Fitting a minibinder to a Nocardioides sigma factor

The surface covered by the binder was a mostly helical stretch of an ECF-subfamily RNA polymerase sigma-70 factor from Nocardioides. It offered a strip of nonpolar side chains, bordered by arginines and acidic residues. All structures and outcomes described here were computed predictions, untested by experiment.

Target sequence: MSPAVDESHVALVEALRQLPEAQRRALVLHHIADLSVHAVAAEVGVPEGTIKARLSRGRTALAVLLADPDDRPRGGLQEGASHA

Starting minibinder, 91 residues: EEEEEEEEEEIKEIKREFKELLNLLIEEFKDFKNPELIKRALIKLIRRFKNLIKSKKGKRAFKKFLRDVFKEVKDDRIKKILKKAFKEAAQ

The binder's first helix lay along target H9, V13, V28, L29, I32 and A33, while the following loop and second helix reached target D34, L35 and E43. Each step edited the best design so far, called the baseline, and was compared with it.

The first step combined E13S and L21Y. Binder E13 had lain against the like-charged target D6, and L21 against target H9, V13 and I32. The pair was favored by the calculation and became the baseline. S13 hydrogen-bonded to D6, while Y21 kept the leucine's partners. Relief of charge repulsion was a plausible reason, although neither edit was tested alone.

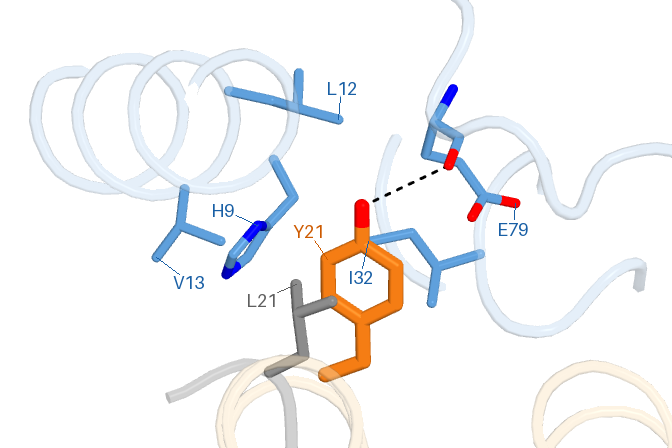
L21Y near target H9, V13 and I32, with the old side chain gray, the new one orange and target residues blue. These views use one predicted model apiece and draw its polar contacts as dashes; the discussion ignores those that don't recur across predictions.

Next came E28A, in the first helix, where the glutamate had formed a salt bridge with target R25 and touched target V28 and L29. This design was predicted to bind much more tightly, and the edit was kept. A28 still met both nonpolar residues, and its backbone hydrogen-bonded to R25. A small, uncharged side chain probably let the helix settle without burying a carboxylate, a benefit that outweighed the salt bridge.

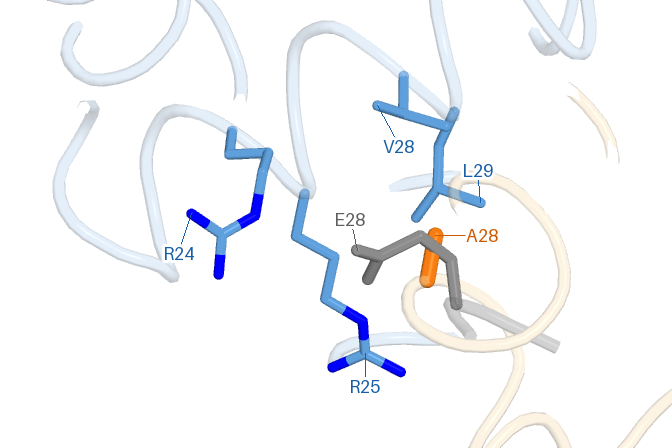
E28A among target R24, R25, V28 and L29.

The third step paired L25W with K33F. Binder L25 had rested on target I32 and A33, and loop residue K33 had made a backbone hydrogen bond to target E43. The calculation strongly disfavored the pair, which was dropped. Both new residues kept those contacts, though binder N34 lost its own backbone bond to E43. Added bulk may have strained the fit, but the contacts explained little of so large an effect.

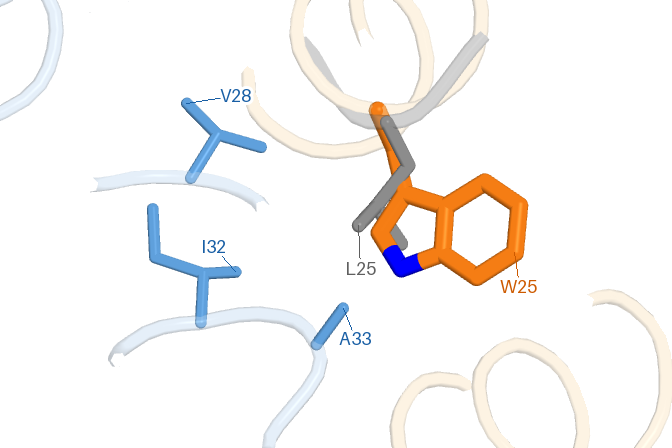
L25W beside target V28, I32 and A33.

L24W enlarged a first-helix leucine that had touched target V13, R17 and V28. Predicted affinity was about the same, so leucine stayed. The tryptophan reached target L16, R17 and R24, and the binder shifted, gaining some contacts and losing others. These exchanges apparently balanced out.

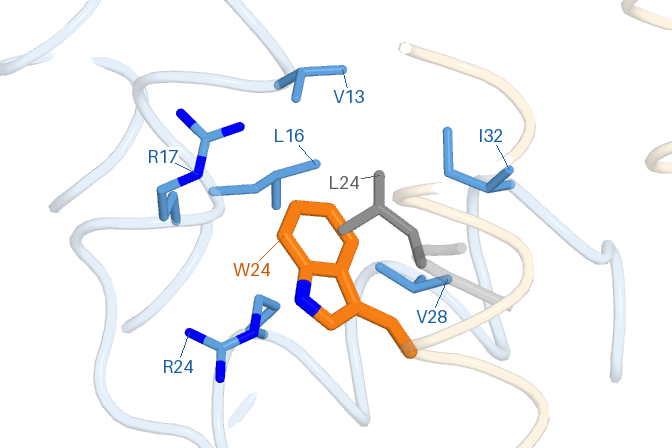
L24W with target V13, L16, R17, R24 and V28.

The fifth step brought together E17I, D31P and D75N. Binder E17 had lain against target V5 and H9; in the loops, D31 had only grazed target R25, and D75 had no lasting contact. The edits were expected to enhance affinity, and all were carried forward. I17 met target D6 and H9, P31 met target R25 and V44, and binder R16 and E20 formed salt bridges with target D6 and R17, respectively. Removing another acid near D6 may have helped, as may a stiffer loop, but the credit could not be divided.

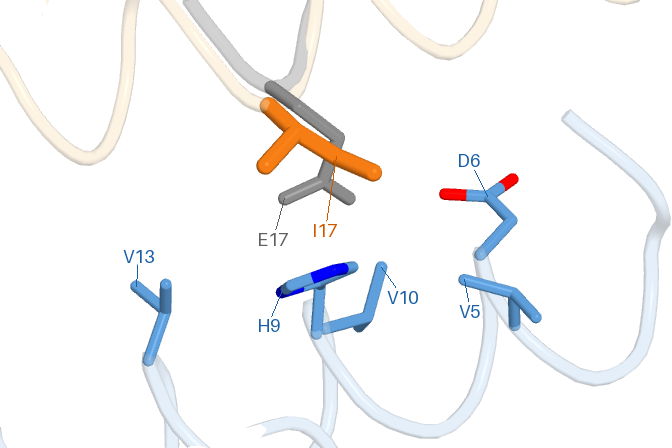
E17I near target V5, D6 and H9.

L24D put an acid in place of the leucine lying on target V13, R17 and V28. Much weaker binding was predicted, and the baseline stood. D24 formed a salt bridge with R17 and still touched V28, but it left V13, and the binder moved and lost the bridge from its R16 to target D6. The new ion pair probably could not repay the cost of bringing charge onto the nonpolar strip.

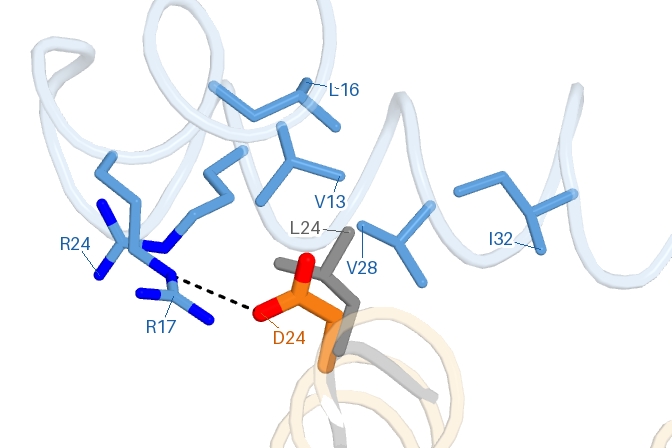
L24D with target V13, R17 and V28.

In the seventh step the edits were F32L, A41M and R48I. Loop residue F32 had covered target L29, L35 and E43; from the second helix, A41 had touched target A33 and R48 had hydrogen-bonded to the backbone of target I32. The set was heavily disfavored by the calculation and discarded. M41 stayed on A33, but neither L32 nor I48 held a steady contact. Losing two attachments at once was a likely cause.

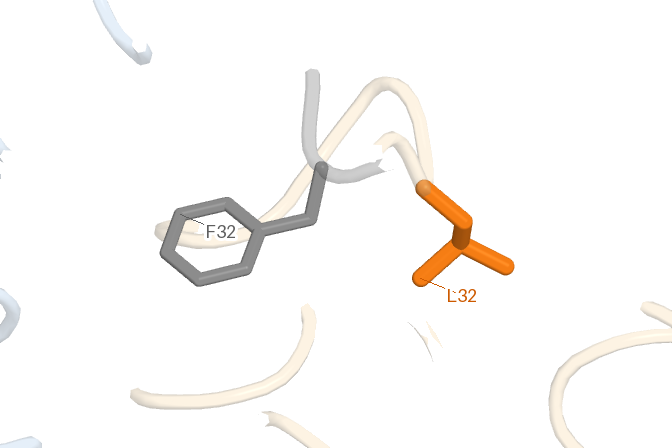
F32L, with the old binder laid onto the new pose and no target residue close enough to be drawn.

I17H, Y21T and R48H followed. Binder I17 had touched target D6 and H9, Y21 had hydrogen-bonded to H9 and leaned on target V13, and R48 had held the backbone of target I32. This variant was predicted to bind more weakly and was set aside. H17 added a hydrogen bond to D6, but T21 scarcely reached the target, H48 let go, and binder E20 lost its bridge to target R17. The losses seemed to outweigh the new bond.

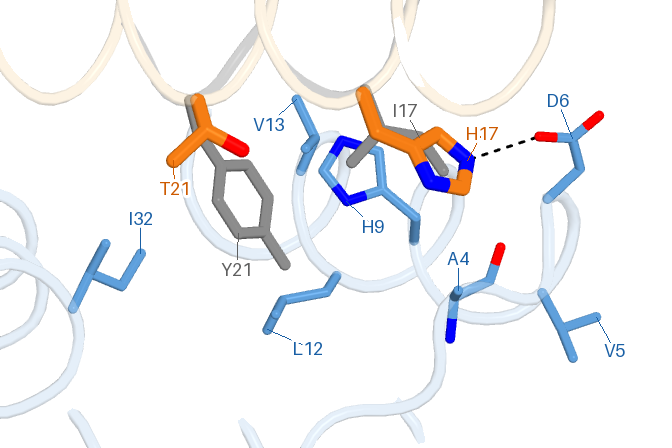
I17H and Y21T near target D6, H9, V13 and I32.

The ninth step introduced E20T, F29T and P31K. Binder E20 had touched target V13 and paired with target R17, F29 had rested on target L29, and P31 on target R25 and V44. Together they were expected to reduce affinity, and none was kept. T20 retained only V13, while T29 and K31 barely reached the surface. Both the missing salt bridge and the thinner packing could have contributed.

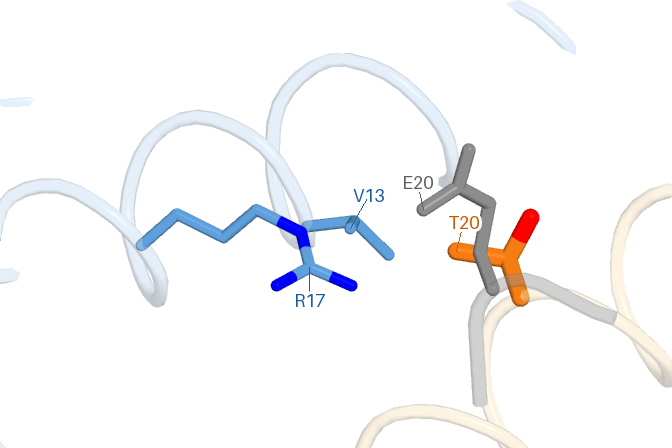
E20T beside target V13 and R17.

I14G, E27D and F29Y all fell in the first helix. I14 had brushed target M1, E27 had made a backbone hydrogen bond to target R25, and F29 had touched target L29. The calculation disfavored them by a wide margin, leaving the baseline unchanged. Y29 spread onto target A33, L35 and E43, but D27 lost the backbone bond, and binder contacts with target M1 and D6 fell away. Glycine and aspartate are poor helix formers and may have loosened the helix.

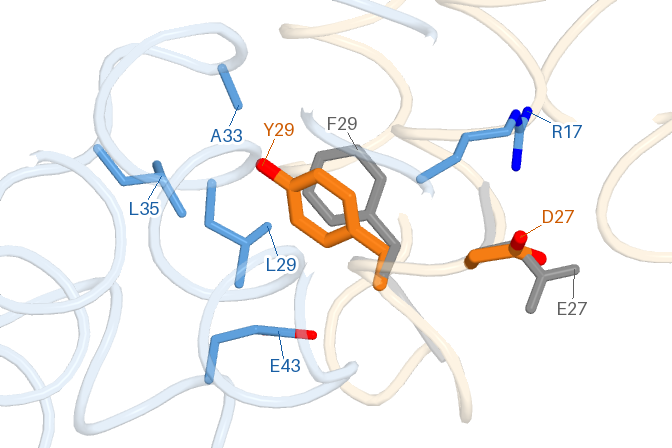
F29Y and E27D with target R17, L29, A33, L35 and E43.

The eleventh step joined L25M to L45F. Binder L25 had sat on target V28, I32 and A33, whereas L45, in the second helix, had no steady target contact. Tighter binding was predicted, and both edits entered the baseline. M25 kept the same partners, F45 just reached I32, and binder L37 regained target L35. Flexible methionine may have fitted better, or phenylalanine may have braced the helices; the contacts did not settle the matter.

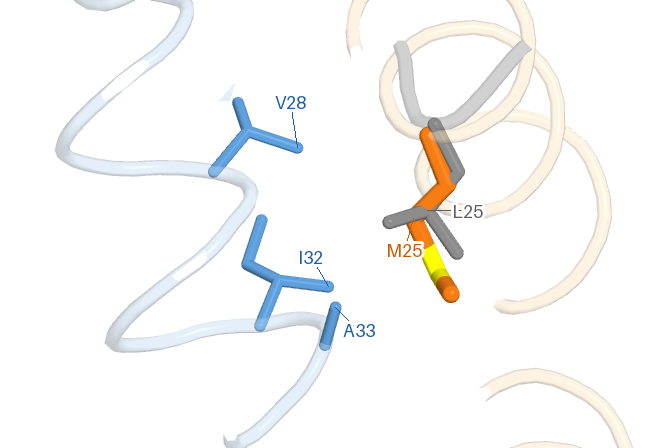
L25M against target V28, I32 and A33.

P31G and F32P then altered the loop, where P31 had touched target R25 and F32 had covered target L29, L35 and E43. The calculation showed no clear preference, and the edits were not adopted. Both positions largely left the target, but binder F29 gained target A33, and binder E27 and K30 formed salt bridges with target R17 and E21, respectively. These gains may have compensated for the missing ring.

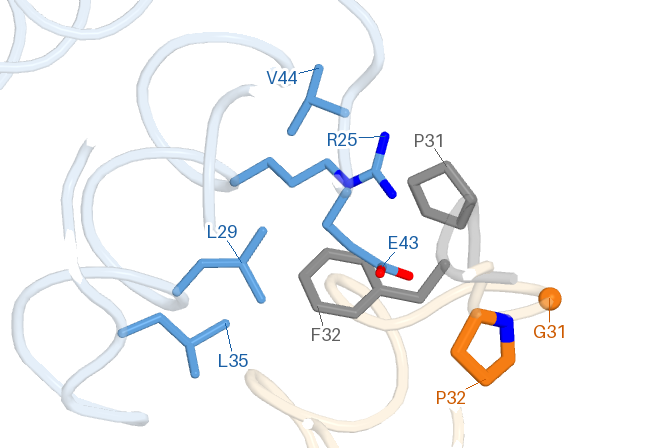
F32P and P31G near target R25, L29, L35 and E43.

The thirteenth step combined A28E with F32V. Binder A28 had nestled against target R25, V28 and L29, and F32 against target L29, L35 and E43. The pair was expected to reduce affinity and was dropped. E28 formed salt bridges with target R24 and R25, yet the backbone bonds from binder positions 27 and 28 to R25 disappeared, and V32 fell short of L35. As with E28A, close backbone approach seemed worth more than ion pairs, though the valine may have shared the blame.

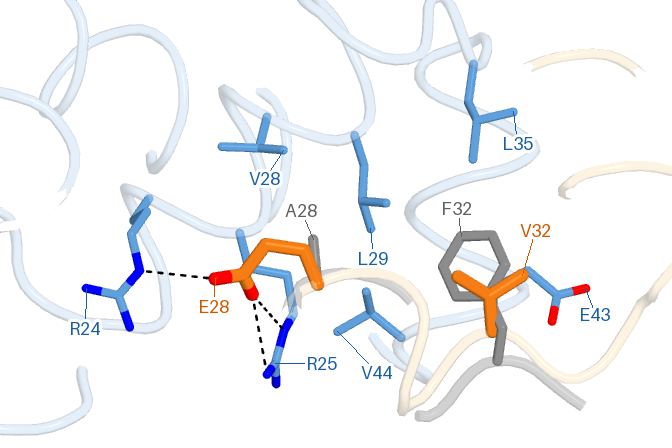
A28E and F32V with target R24, R25, V28, L29, L35 and E43.

N34S and L37A shortened two binder side chains. N34 had made a backbone hydrogen bond to target E43, and L37, in the second helix, had touched target L35 and E43. Expected affinity hardly moved, so the baseline was retained. S34 kept the bond, which needed no particular side chain, and A37 lost only L35, apparently a minor contact.

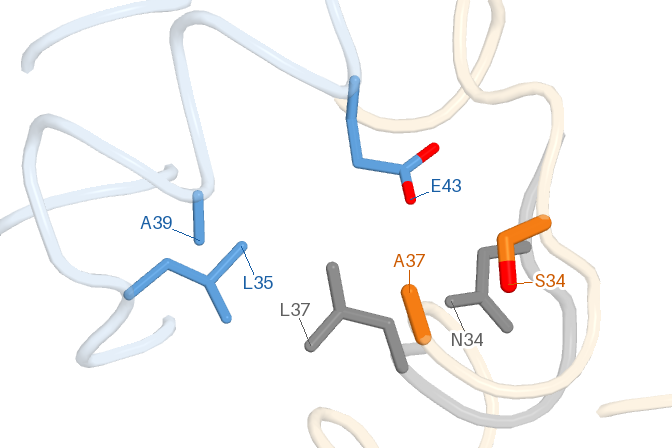
L37A and N34S near target L35, A39 and E43.

The fifteenth step comprised E20V, N23E and F32N. Binder E20 had engaged target V13 and R17, N23 had skimmed R17, and F32 had lain on target L29, L35 and E43. The design was predicted to bind more weakly and went no further. V20 kept V13 without the salt bridge, E23 supplied no replacement, and N32 barely met E43. Either the lost ion pair or the lost nonpolar cover could have been responsible.

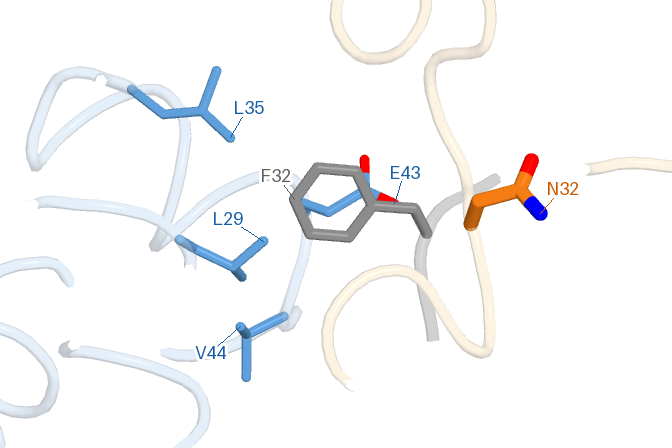
F32N beside target L29, L35 and E43.

E10L, F32M and F65H came next. Binder E10 had touched target M1 and hydrogen-bonded to its backbone, F32 had covered the same patch as before, and F65, in the third helix, had no steady target contact. The calculation neither favored nor disfavored the set, and it was not taken up. L10 still touched M1, and M32 kept all the ring's partners, suggesting that a long nonpolar chain could stand in for it.

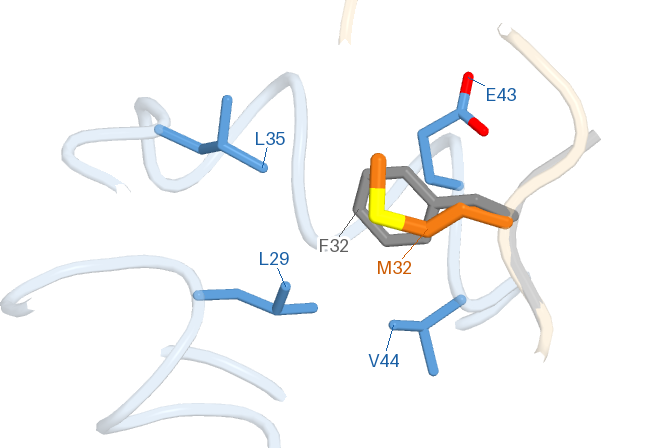
F32M beside target L29, L35 and E43.

A28W and A41W replaced two binder alanines. A28 had sat against target R25, V28 and L29, while A41 had only grazed target A33 and L35. The pair was strongly disfavored by the calculation and rejected. No reliable binding arrangement emerged, so new contacts could not be read. Crowding at the close-fitting position 28 was a reasonable guess, but W41 may also have interfered.

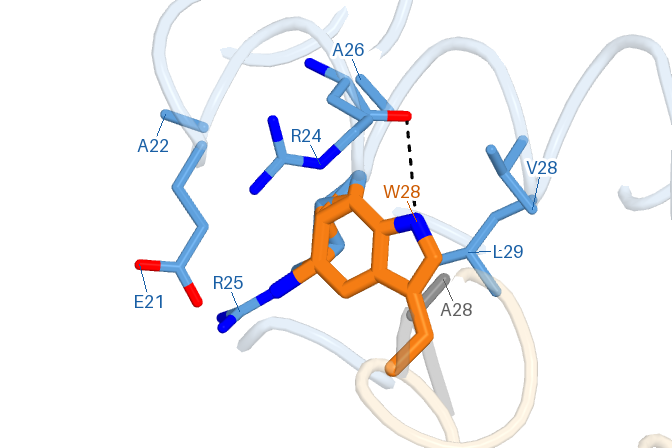
A28W among target R24, R25, V28 and L29.

The best design was therefore that of the eleventh step, carrying E13S, E17I, L21Y, L25M, E28A, D31P, L45F and D75N. It was predicted to bind much more tightly than the starting design, with a confidently modelled interface.

Final sequence: EEEEEEEEEEIKSIKRIFKEYLNLMIEAFKPFKNPELIKRALIKFIRRFKNLIKSKKGKRAFKKFLRDVFKEVKNDRIKKILKKAFKEAAQ

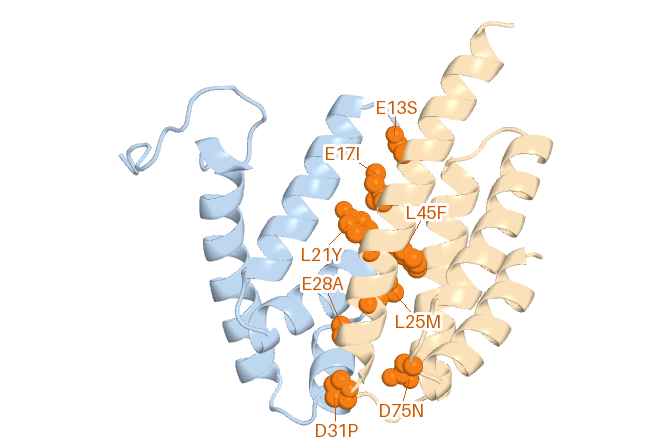
The whole final complex, with the target pale blue, the binder pale orange and side chains that differ from the start as orange spheres.

The predictions favored a binder helix that laid uncharged side chains along the target's nonpolar strip: tyrosine at 21, leucine or tryptophan at 24, methionine at 25 and phenylalanine at 29. The clearest single gain came from a small alanine at 28, close against target R25, V28 and L29. Evidence from combined edits also supported neutral residues at binder positions 13 and 17 near target D6, glutamate at 20 facing target R17, and arginine at 48 reaching the backbone of target I32. In the binder's loop, phenylalanine or methionine at 32 covered target L29 and L35, although a glycine-proline pair at 31 and 32 did about as well, and backbone hydrogen bonds held target E43. The calculation argued against acids at 24 or 28, even when they made salt bridges, and, less certainly, against tryptophan at 25 or 28 and glycine within the first helix.